The target was a DUF3764 domain-containing protein from a Deltaproteobacteria bacterium.

Target sequence: MKILASAKITKGWDHWKSVFESDRHKQIRSDAGVDVVGYGYHPETGRAYVVQEVVSMETMQKVMVENQNALDEVGVDMSTMQMIPLEG

Starting nanobody, numbered sequentially along the chain: DVQLVESGGGLVQPGGSLRLSCAASGDIDIIFRMGWYRQAPGKQRELVATITTKGSPDYADSVKGRFTISRDNAKNTVYLQMNSLRPEDTAVYYCNALFFTRGGNFEEYWGQGTLVTVSS

The two are predicted to dock like this:
Amino acid sequence: MKILASAKITKGWDHWKSVFESDRHKQIRSDAGVDVVGYGYHPETGRAYVVQEVVSMETMQKVMVENQNALDEVGVDMSTMQMIPLEG
Amino acid sequence: DVQLVESGGGLVQPGGSLRLSCAASGDIDIIFRMGWYRQAPGKQRELVATITTKGSPDYADSVKGRFTISRDNAKNTVYLQMNSLRPEDTAVYYCNALFFTRGGNFEEYWGQGTLVTVSS
């Protein structure tokens, strides 16, 4: 299933992008079965957006819980996290 | 519904200790993170400490070495042990939780707060 995830970033876009595209974070997603379709940054709201493919919402939730340190490294305000399932 | 119930606040002298508790109950599927924030009169609410489901703590610089956050996974409860209290620690302390609901939503809840007063 396809999920649109977004959150306000806390360490800047350049840092977010560098960490998100790092080999370590790519490996975390690969191990979890999470395929990134695309991502971007919305400067007016300060939010990063990621469209990703995953087998289920339950799998995505487990991945987030198990990798909280990775979320902290990339620099997101978790209180602003939104996840929206997409058709397509 | 979800409820966060704080307890353990009160009046204490400088150098003293208090232990805060926050019990989470209700329609909670998976707790992502819990923590404590505080708000002194005339100031903005600030982070004090957080703890992940794996037990990894993080602290504000102002409380490092004096405060310890811990959790009891069986009870969905977090604790804040506050040692070497100072007058500037006086504030209302709020419990915060980030969690997944059974419907898959990611939500944030706040407790009503517990007052801590540090005064000679």
């Amino acid at each position: 299933m396809k999920i649109l995830a977004s959150a306000k970033i806390t360490k800047g876009w350049d840092h977010w992008k560098s960490v998100f595209e790092s080999d370590r974070h790519k490996q975390i997603r690969s191990d979890a079965g999470v395929d990134v379709v695309g991502y971007g940054y919305h400067p007016e709201t300060g939010r990063a957006y990621v469209v990703q493919e995953v087998v289920s919402m339950e799998t995505m939730q487990k991945v987030m819980v198990e990798n909280q340190n990775a979320l902290d490294e990339v620099g997101v305000d978790m209180s602003t996290m939104q996840m929206i399932p997409l058709e397509g | 519904d979800v409820q966060l119930v704080e307890s353990g606040g009160g009046l204490v002298q400088p150098g003293g200790s208090l232990r805060l508790s926050c019990a989470a109950s209700g329609d909670i599927d998976i707790i992502f993170r819990m923590g404590w924030y505080r708000q002194a009169p005339g100031k903005q609410r600030e982070l004090v400490a957080t703890i992940t489901t794996k037990g990894s703590p993080d602290y504000a610089d102002s409380v490092k070495g004096r405060f310890t956050i811990s959790r009891d996974n069986a009870k969905n409860t977090v604790y804040l042990q506050m040692n070497s209290l100072r007058p500037e620690d006086t504030a209302v302390y709020y419990c915060n939780a980030l969690f997944f609901t059974r419907g898959g939503n990611f939500e944030e809840y706040w407790g009503q707060g517990t007052l801590v007063t540090v005064s000679s």

All structures and changes in binding described here were computed, and none was measured.

The first mutant, F32L+L98F+F100L, was expected to be a much weaker binder than the starting design. Originally, Phe32 in CDR1 lay against the target's Met64, Val65, Gln68, Leu71 and Met78. In CDR3, Leu98 met target Met78 and Ser79, while Phe100 covered Gln61, Met64, Val65 and Met83. The mutant could not be placed reliably. Removing aromatic rings from this methionine-rich surface was a plausible cause, although the extra bulk at 98 may also have mattered.

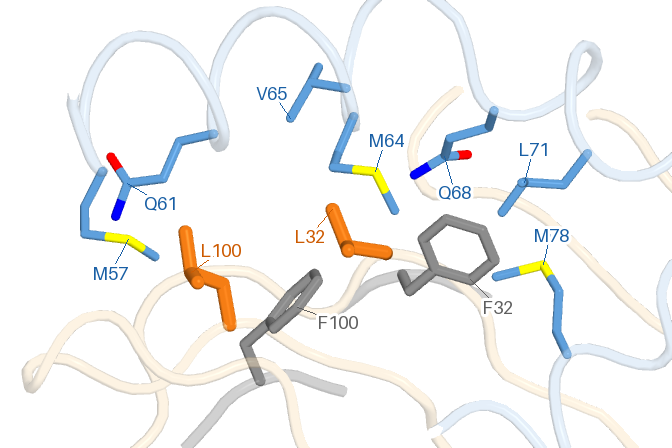
F32L and F100L are shown around target Met64, Val65 and Met78, with old side chains gray, new ones orange and target residues blue. Dashes in these pictures mark polar contacts in a single prediction; the text follows the consensus of the predictions, so the two can differ.

T53M, in CDR2, was expected to make a weaker binder. Thr53 had rested on the target's Val65, and with methionine the binding geometry became uncertain. A hydrophobic neighbor would normally suit methionine, so its length may have been the problem.

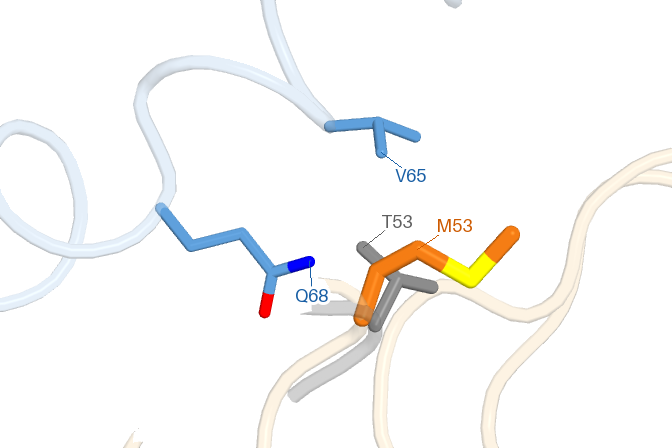
T53M is shown beside target Val65 and Gln68.

With G104T in CDR3, the expectation was a weaker binder. Gly104 had only grazed target Gln61, and the mutant gave no dependable model of the complex. Glycine allows backbone angles that β-branched threonine disfavors, so the edit may have disturbed the loop's shape.

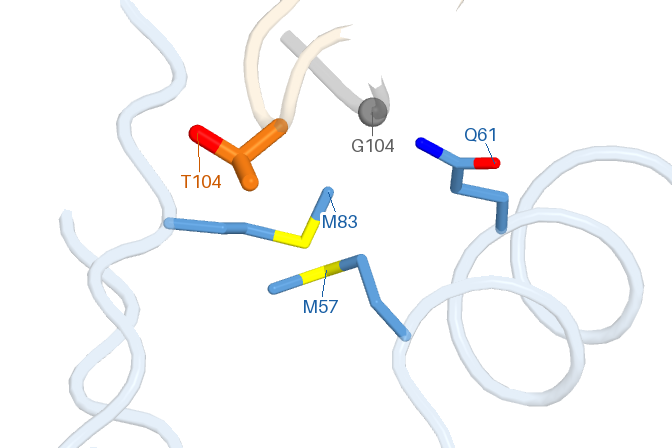
G104T is shown near target Met57, Gln61 and Met83.

The F106A mutant was expected to be a stronger binder, and it became the current lead. Phe106 in CDR3 had leaned on the target's Met78 and Met81, whereas Ala106 formed a backbone-to-backbone hydrogen bond with Met81. The binder's Phe100 now reached Met78, Ile30 settled against Gln61, and the backbone of Thr101 hydrogen-bonded to Gln61. Losing the ring seemed to let the loops seat more closely, apparently outweighing the loss of a salt bridge between binder Arg33 and target Asp72.

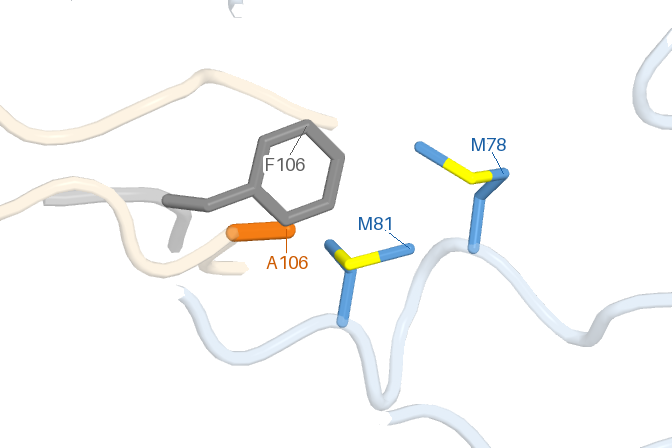
F106A is shown next to target Met78 and Met81.

For I30P+S56E, a weaker binder than the current lead was expected. Ile30 in CDR1 had pressed against target Gln61, but proline only skimmed Gln61 and Val65. In CDR2, Glu56 gained a hydrogen bond to target Asn69, which serine had hardly reached, while binder Lys54 lost its salt bridge to target Glu66. The new bond apparently did not make up for the lost packing and charge pair.

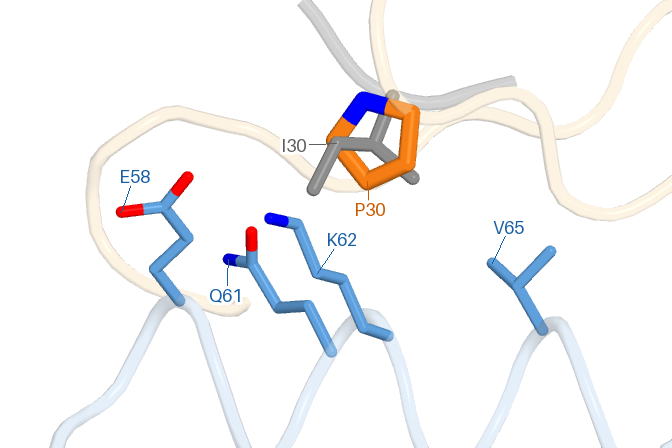
I30P is shown with target Glu58, Gln61, Lys62 and Val65.

T53F+G104I was expected to yield a far weaker binder. In the current lead, Thr53 lightly touched target Val65 and Gln68, and Gly104 brushed Met57, Gln61 and Met83. The mutant's position on the target was unresolved. Both sites had already responded poorly to enlargement, so crowding or loop strain could have arisen at either.

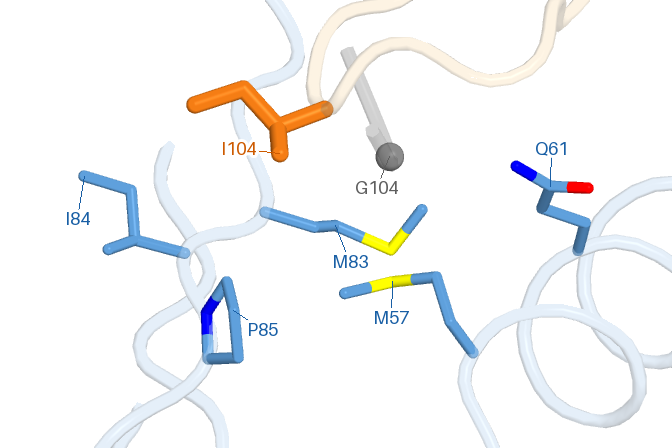
G104I is shown near target Met57, Gln61, Met83, Ile84 and Pro85.

The F100Q+N105H mutant was expected to be a much weaker binder. Phe100 had been surrounded by the target's Gln61, Met64, Val65, Met78 and Met83. Asn105, also in CDR3, had lain against target Gln82 and hydrogen-bonded to the backbone of Met83. No trustworthy complex emerged for the mutant. A polar glutamine would be a poor match for that greasy pocket, and histidine might not reproduce asparagine's bond, but the effects could not be separated.

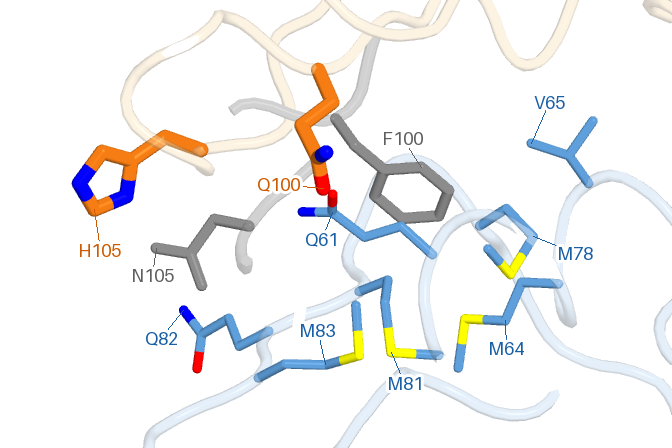
F100Q+N105H is laid onto the earlier design's pose, among target residues including Met64, Met78, Gln82 and Met83.

D29S+F32Y+T101L was expected to give a stronger binder and took over as the current lead. Asp29 in CDR1 had made no lasting contact, whereas Ser29 hydrogen-bonded to target Gln61. Tyr32 kept phenylalanine's contacts, including a backbone hydrogen bond to target Gln68, and Leu101 kept threonine's backbone bond to Gln61. The binder's Ile30 also gained contact with Val65, though the salt bridge from Lys54 to target Glu66 was lost. The serine bond offered the most visible explanation, but none of these edits was tested alone.

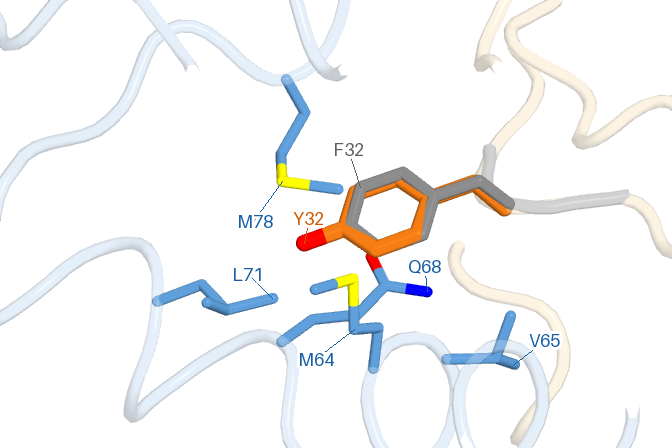
F32Y is shown against target Met64, Val65, Gln68, Leu71 and Met78.

With L98R+G103R, both in CDR3, a much weaker binder was expected. Leu98 had sat against the target's Met78 and Ser79, and arginine held no steady contact there. Arg103, like the glycine before it, only brushed target Met57 and Met83. The binder's Ala106 gained contact with Ser79 and Met81, but Tyr32 lost Leu71. Putting a charge where leucine had covered a methionine looked like the likelier cause.

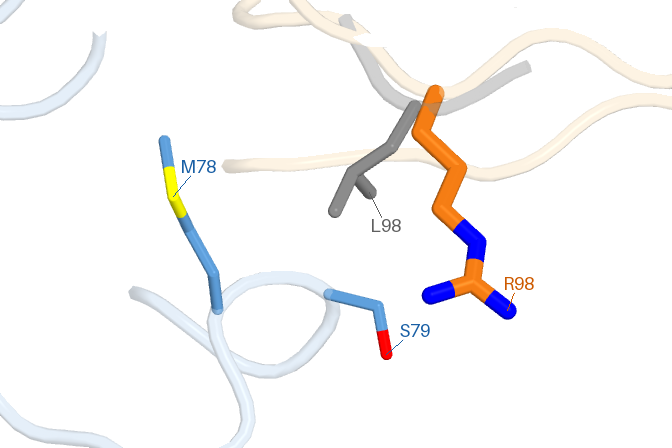
L98R is shown beside target Met78 and Ser79.

I31V+F100V was expected to produce a far weaker binder. Ile31 in CDR1 had been only marginally in touch with target Val65, while Phe100 had spanned the patch around Met64, Met78 and Met83. The mutant had no well-defined binding mode. Valine is hydrophobic but probably too short to fill that space. Together with the leucine and glutamine mutants, this pointed to a need for a large ring at 100, although each carried other edits.

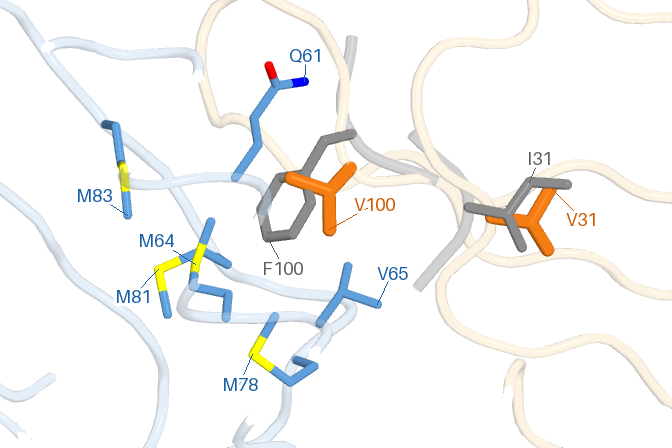
F100V and I31V are shown with target residues including Met64, Val65, Met78 and Met83.

The CDR2 mutant T53G+P57L was expected to be a stronger binder, and both edits were carried forward into the current lead. Thr53 had lain against target Val65, whereas glycine only grazed Val65 and Gln68. Neither proline nor leucine at 57 had a persistent target contact. No added contact explained the gain, though a smaller residue at 53 fitted the earlier results with larger ones, and replacing proline may have relaxed the loop.

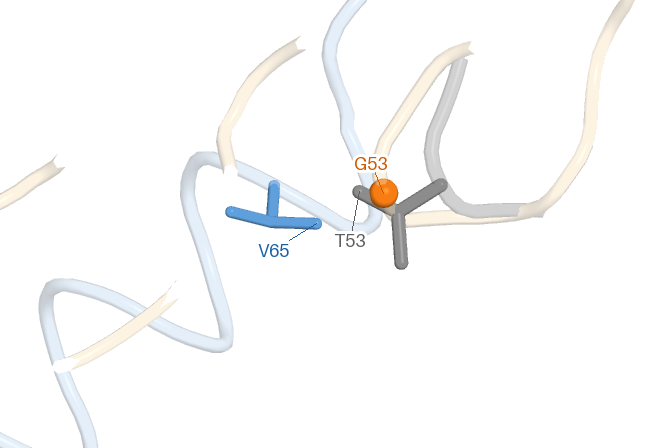
T53G is shown next to target Val65.

For S56D+F99I, the expectation was a stronger binder, and this mutant became the current lead. Neither position 56 in CDR2 nor position 99 in CDR3 touched the target consistently, before or after. The contacts therefore left the improvement unexplained.

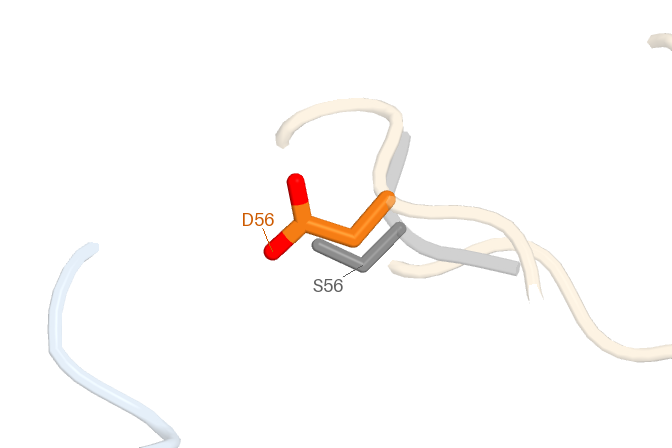
S56D is shown with no target residue close enough to be drawn.

S29A+G103S was expected to bind about as well as the current lead and was not kept. Ala29 gave up serine's hydrogen bond to target Gln61 and retained only a light touch. Ser103 skimmed target Met57 and Met83 much as glycine had, without reaching Pro85. Unless the edits offset each other, the Ser29 bond mattered less than it had first appeared to.

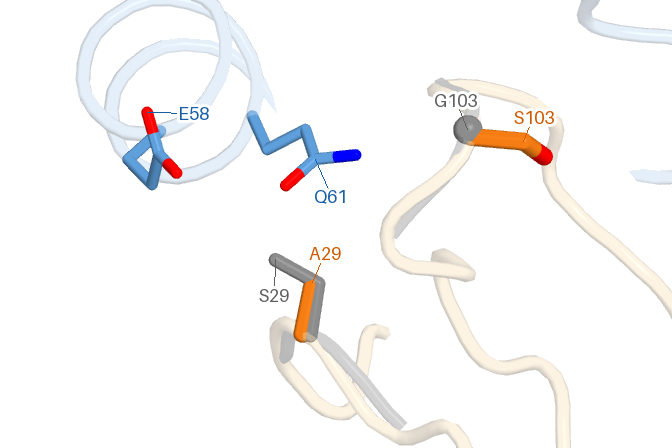
G103S and S29A are shown with target Glu58 and Gln61.

The A106E mutant was expected to be a much weaker binder. Glutamate preserved the backbone hydrogen bond with target Met81 and added side-chain contact with it, but the binder's Phe100 lost Met78. That same contact had been absent with phenylalanine at 106. Larger side chains here therefore seemed to interfere with the seating of Phe100, and glutamate also brought a charge up against a nonpolar surface.

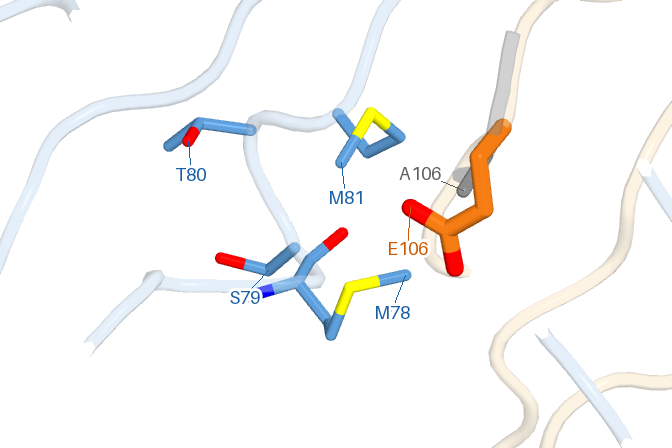
A106E is shown alongside target Met78, Ser79, Thr80 and Met81.

A far weaker binder was expected from Y32I+N105I. Of tyrosine's contacts with the target, Ile32 retained only Met78 and the backbone bond to Gln68, giving up Met64, Val65 and Leu71. Ile105 lost asparagine's contact with Gln82 and its bond to the Met83 backbone, and merely brushed Met81. The binder's Gly104 picked up a backbone bond with Met83, while Thr52 slipped off Gln68. Both the ring's breadth and the amide's hydrogen bonding were plausibly missed.

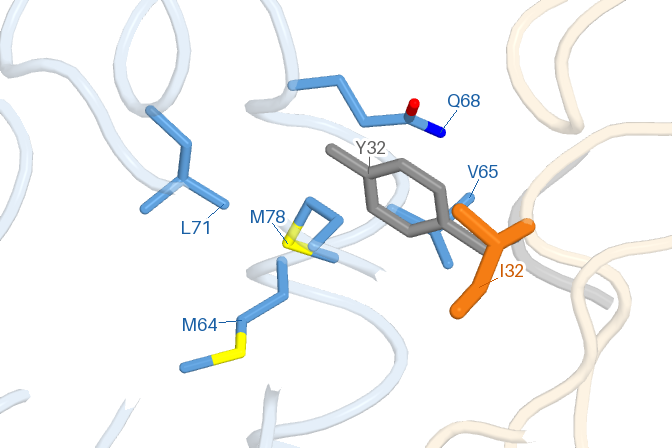
Y32I is shown with target Met64, Val65, Gln68, Leu71 and Met78.

S29Y+G53M was expected to make a much weaker binder. Tyr29 traded serine's hydrogen bond for packing against target Glu58 and Gln61, and Met53 pressed on Val65, which glycine had only grazed. The binder's Arg102 gained contact with Glu58, and the backbones of Gly103 and Gly104 bonded to Gln61. However, Ile30 lost Gln61, Tyr32 lost Met64 and Phe100 lost Met78. Bulk at the rim appeared to shift the binder, gaining peripheral contacts at the expense of central hydrophobic ones.

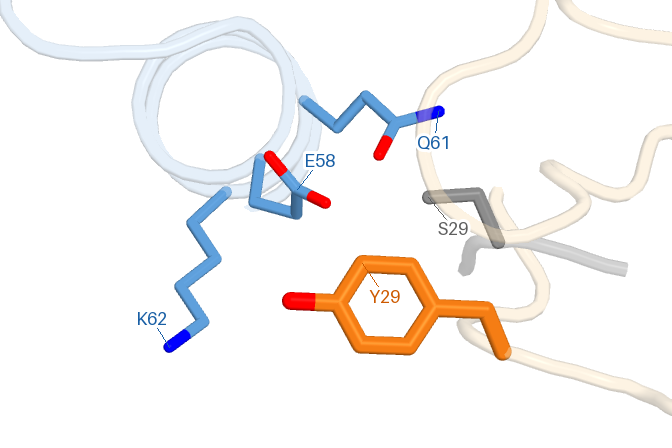
S29Y is shown near target Glu58, Gln61 and Lys62.

With G103K, binding was expected to be essentially unchanged, and the current lead stayed. Lysine only skimmed target Met57 and Met83, much like glycine, and probably pointed into solvent. This tolerance of a long, positive side chain supported the idea that L98R had been the damaging half of L98R+G103R.

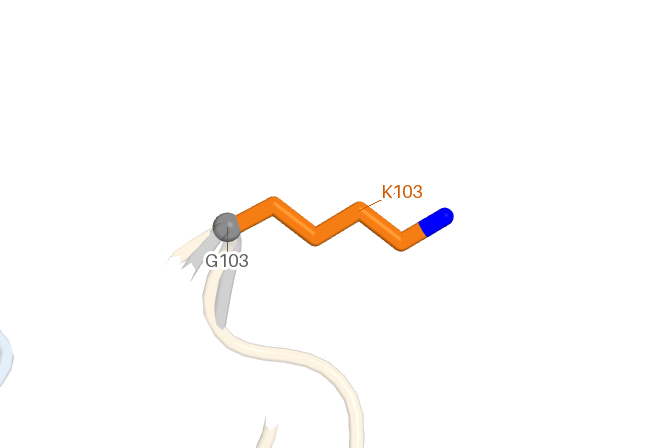
G103K is shown with no target residue near enough to be drawn.

The best design overall came from the S56D+F99I step and carried D29S+F32Y+T53G+S56D+P57L+F99I+T101L+F106A. It was expected to be a much stronger binder than the starting nanobody, and its interface was modelled with confidence.

Final sequence: DVQLVESGGGLVQPGGSLRLSCAASGDISIIYRMGWYRQAPGKQRELVATITGKGDLDYADSVKGRFTISRDNAKNTVYLQMNSLRPEDTAVYYCNALIFLRGGNAEEYWGQGTLVTVSS

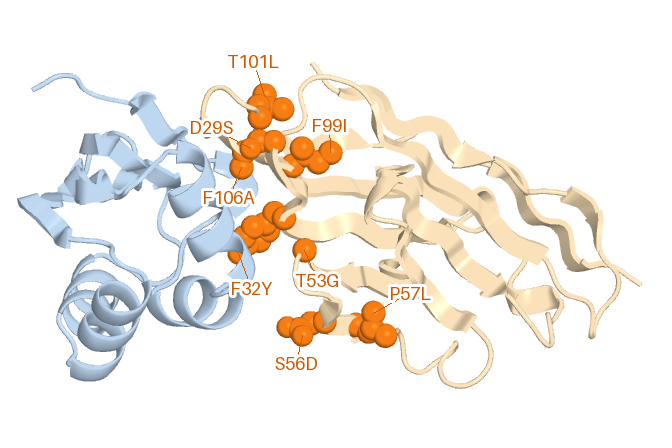
The whole final complex is shown with the target pale blue, the binder pale orange and the side chains that differ from the start as orange spheres.

Above all, the predictions favored aromatic rings at binder positions 32 and 100, covering the target's hydrophobic surface of Met64, Val65, Leu71, Met78, Met81 and Met83. Phenylalanine or tyrosine served at 32, and phenylalanine at 100. Beside them, Leu98 covered target Met78 and Ser79, and Ile30 lay along Gln61, Lys62 and Val65. Hydrogen bonds framed this core, running from the binder's backbone at 32 to Gln68, at 101 to Gln61 and at 106 to Met81, and from Asn105 to the backbone of Met83.

Around the core, the predictions favored small residues: alanine at binder position 106, glycine at 104 and, less certainly, glycine at 53 and serine or alanine at 29. Position 103 tolerated variety. They disfavored bulk at 53, 104 and 106, and, on evidence from combined edits, smaller or polar replacements for the rings, a charge at 98, proline at 30 and the loss of Asn105. Extra contacts at the rim were a poor trade whenever the rings lost part of their hold on the target's methionines.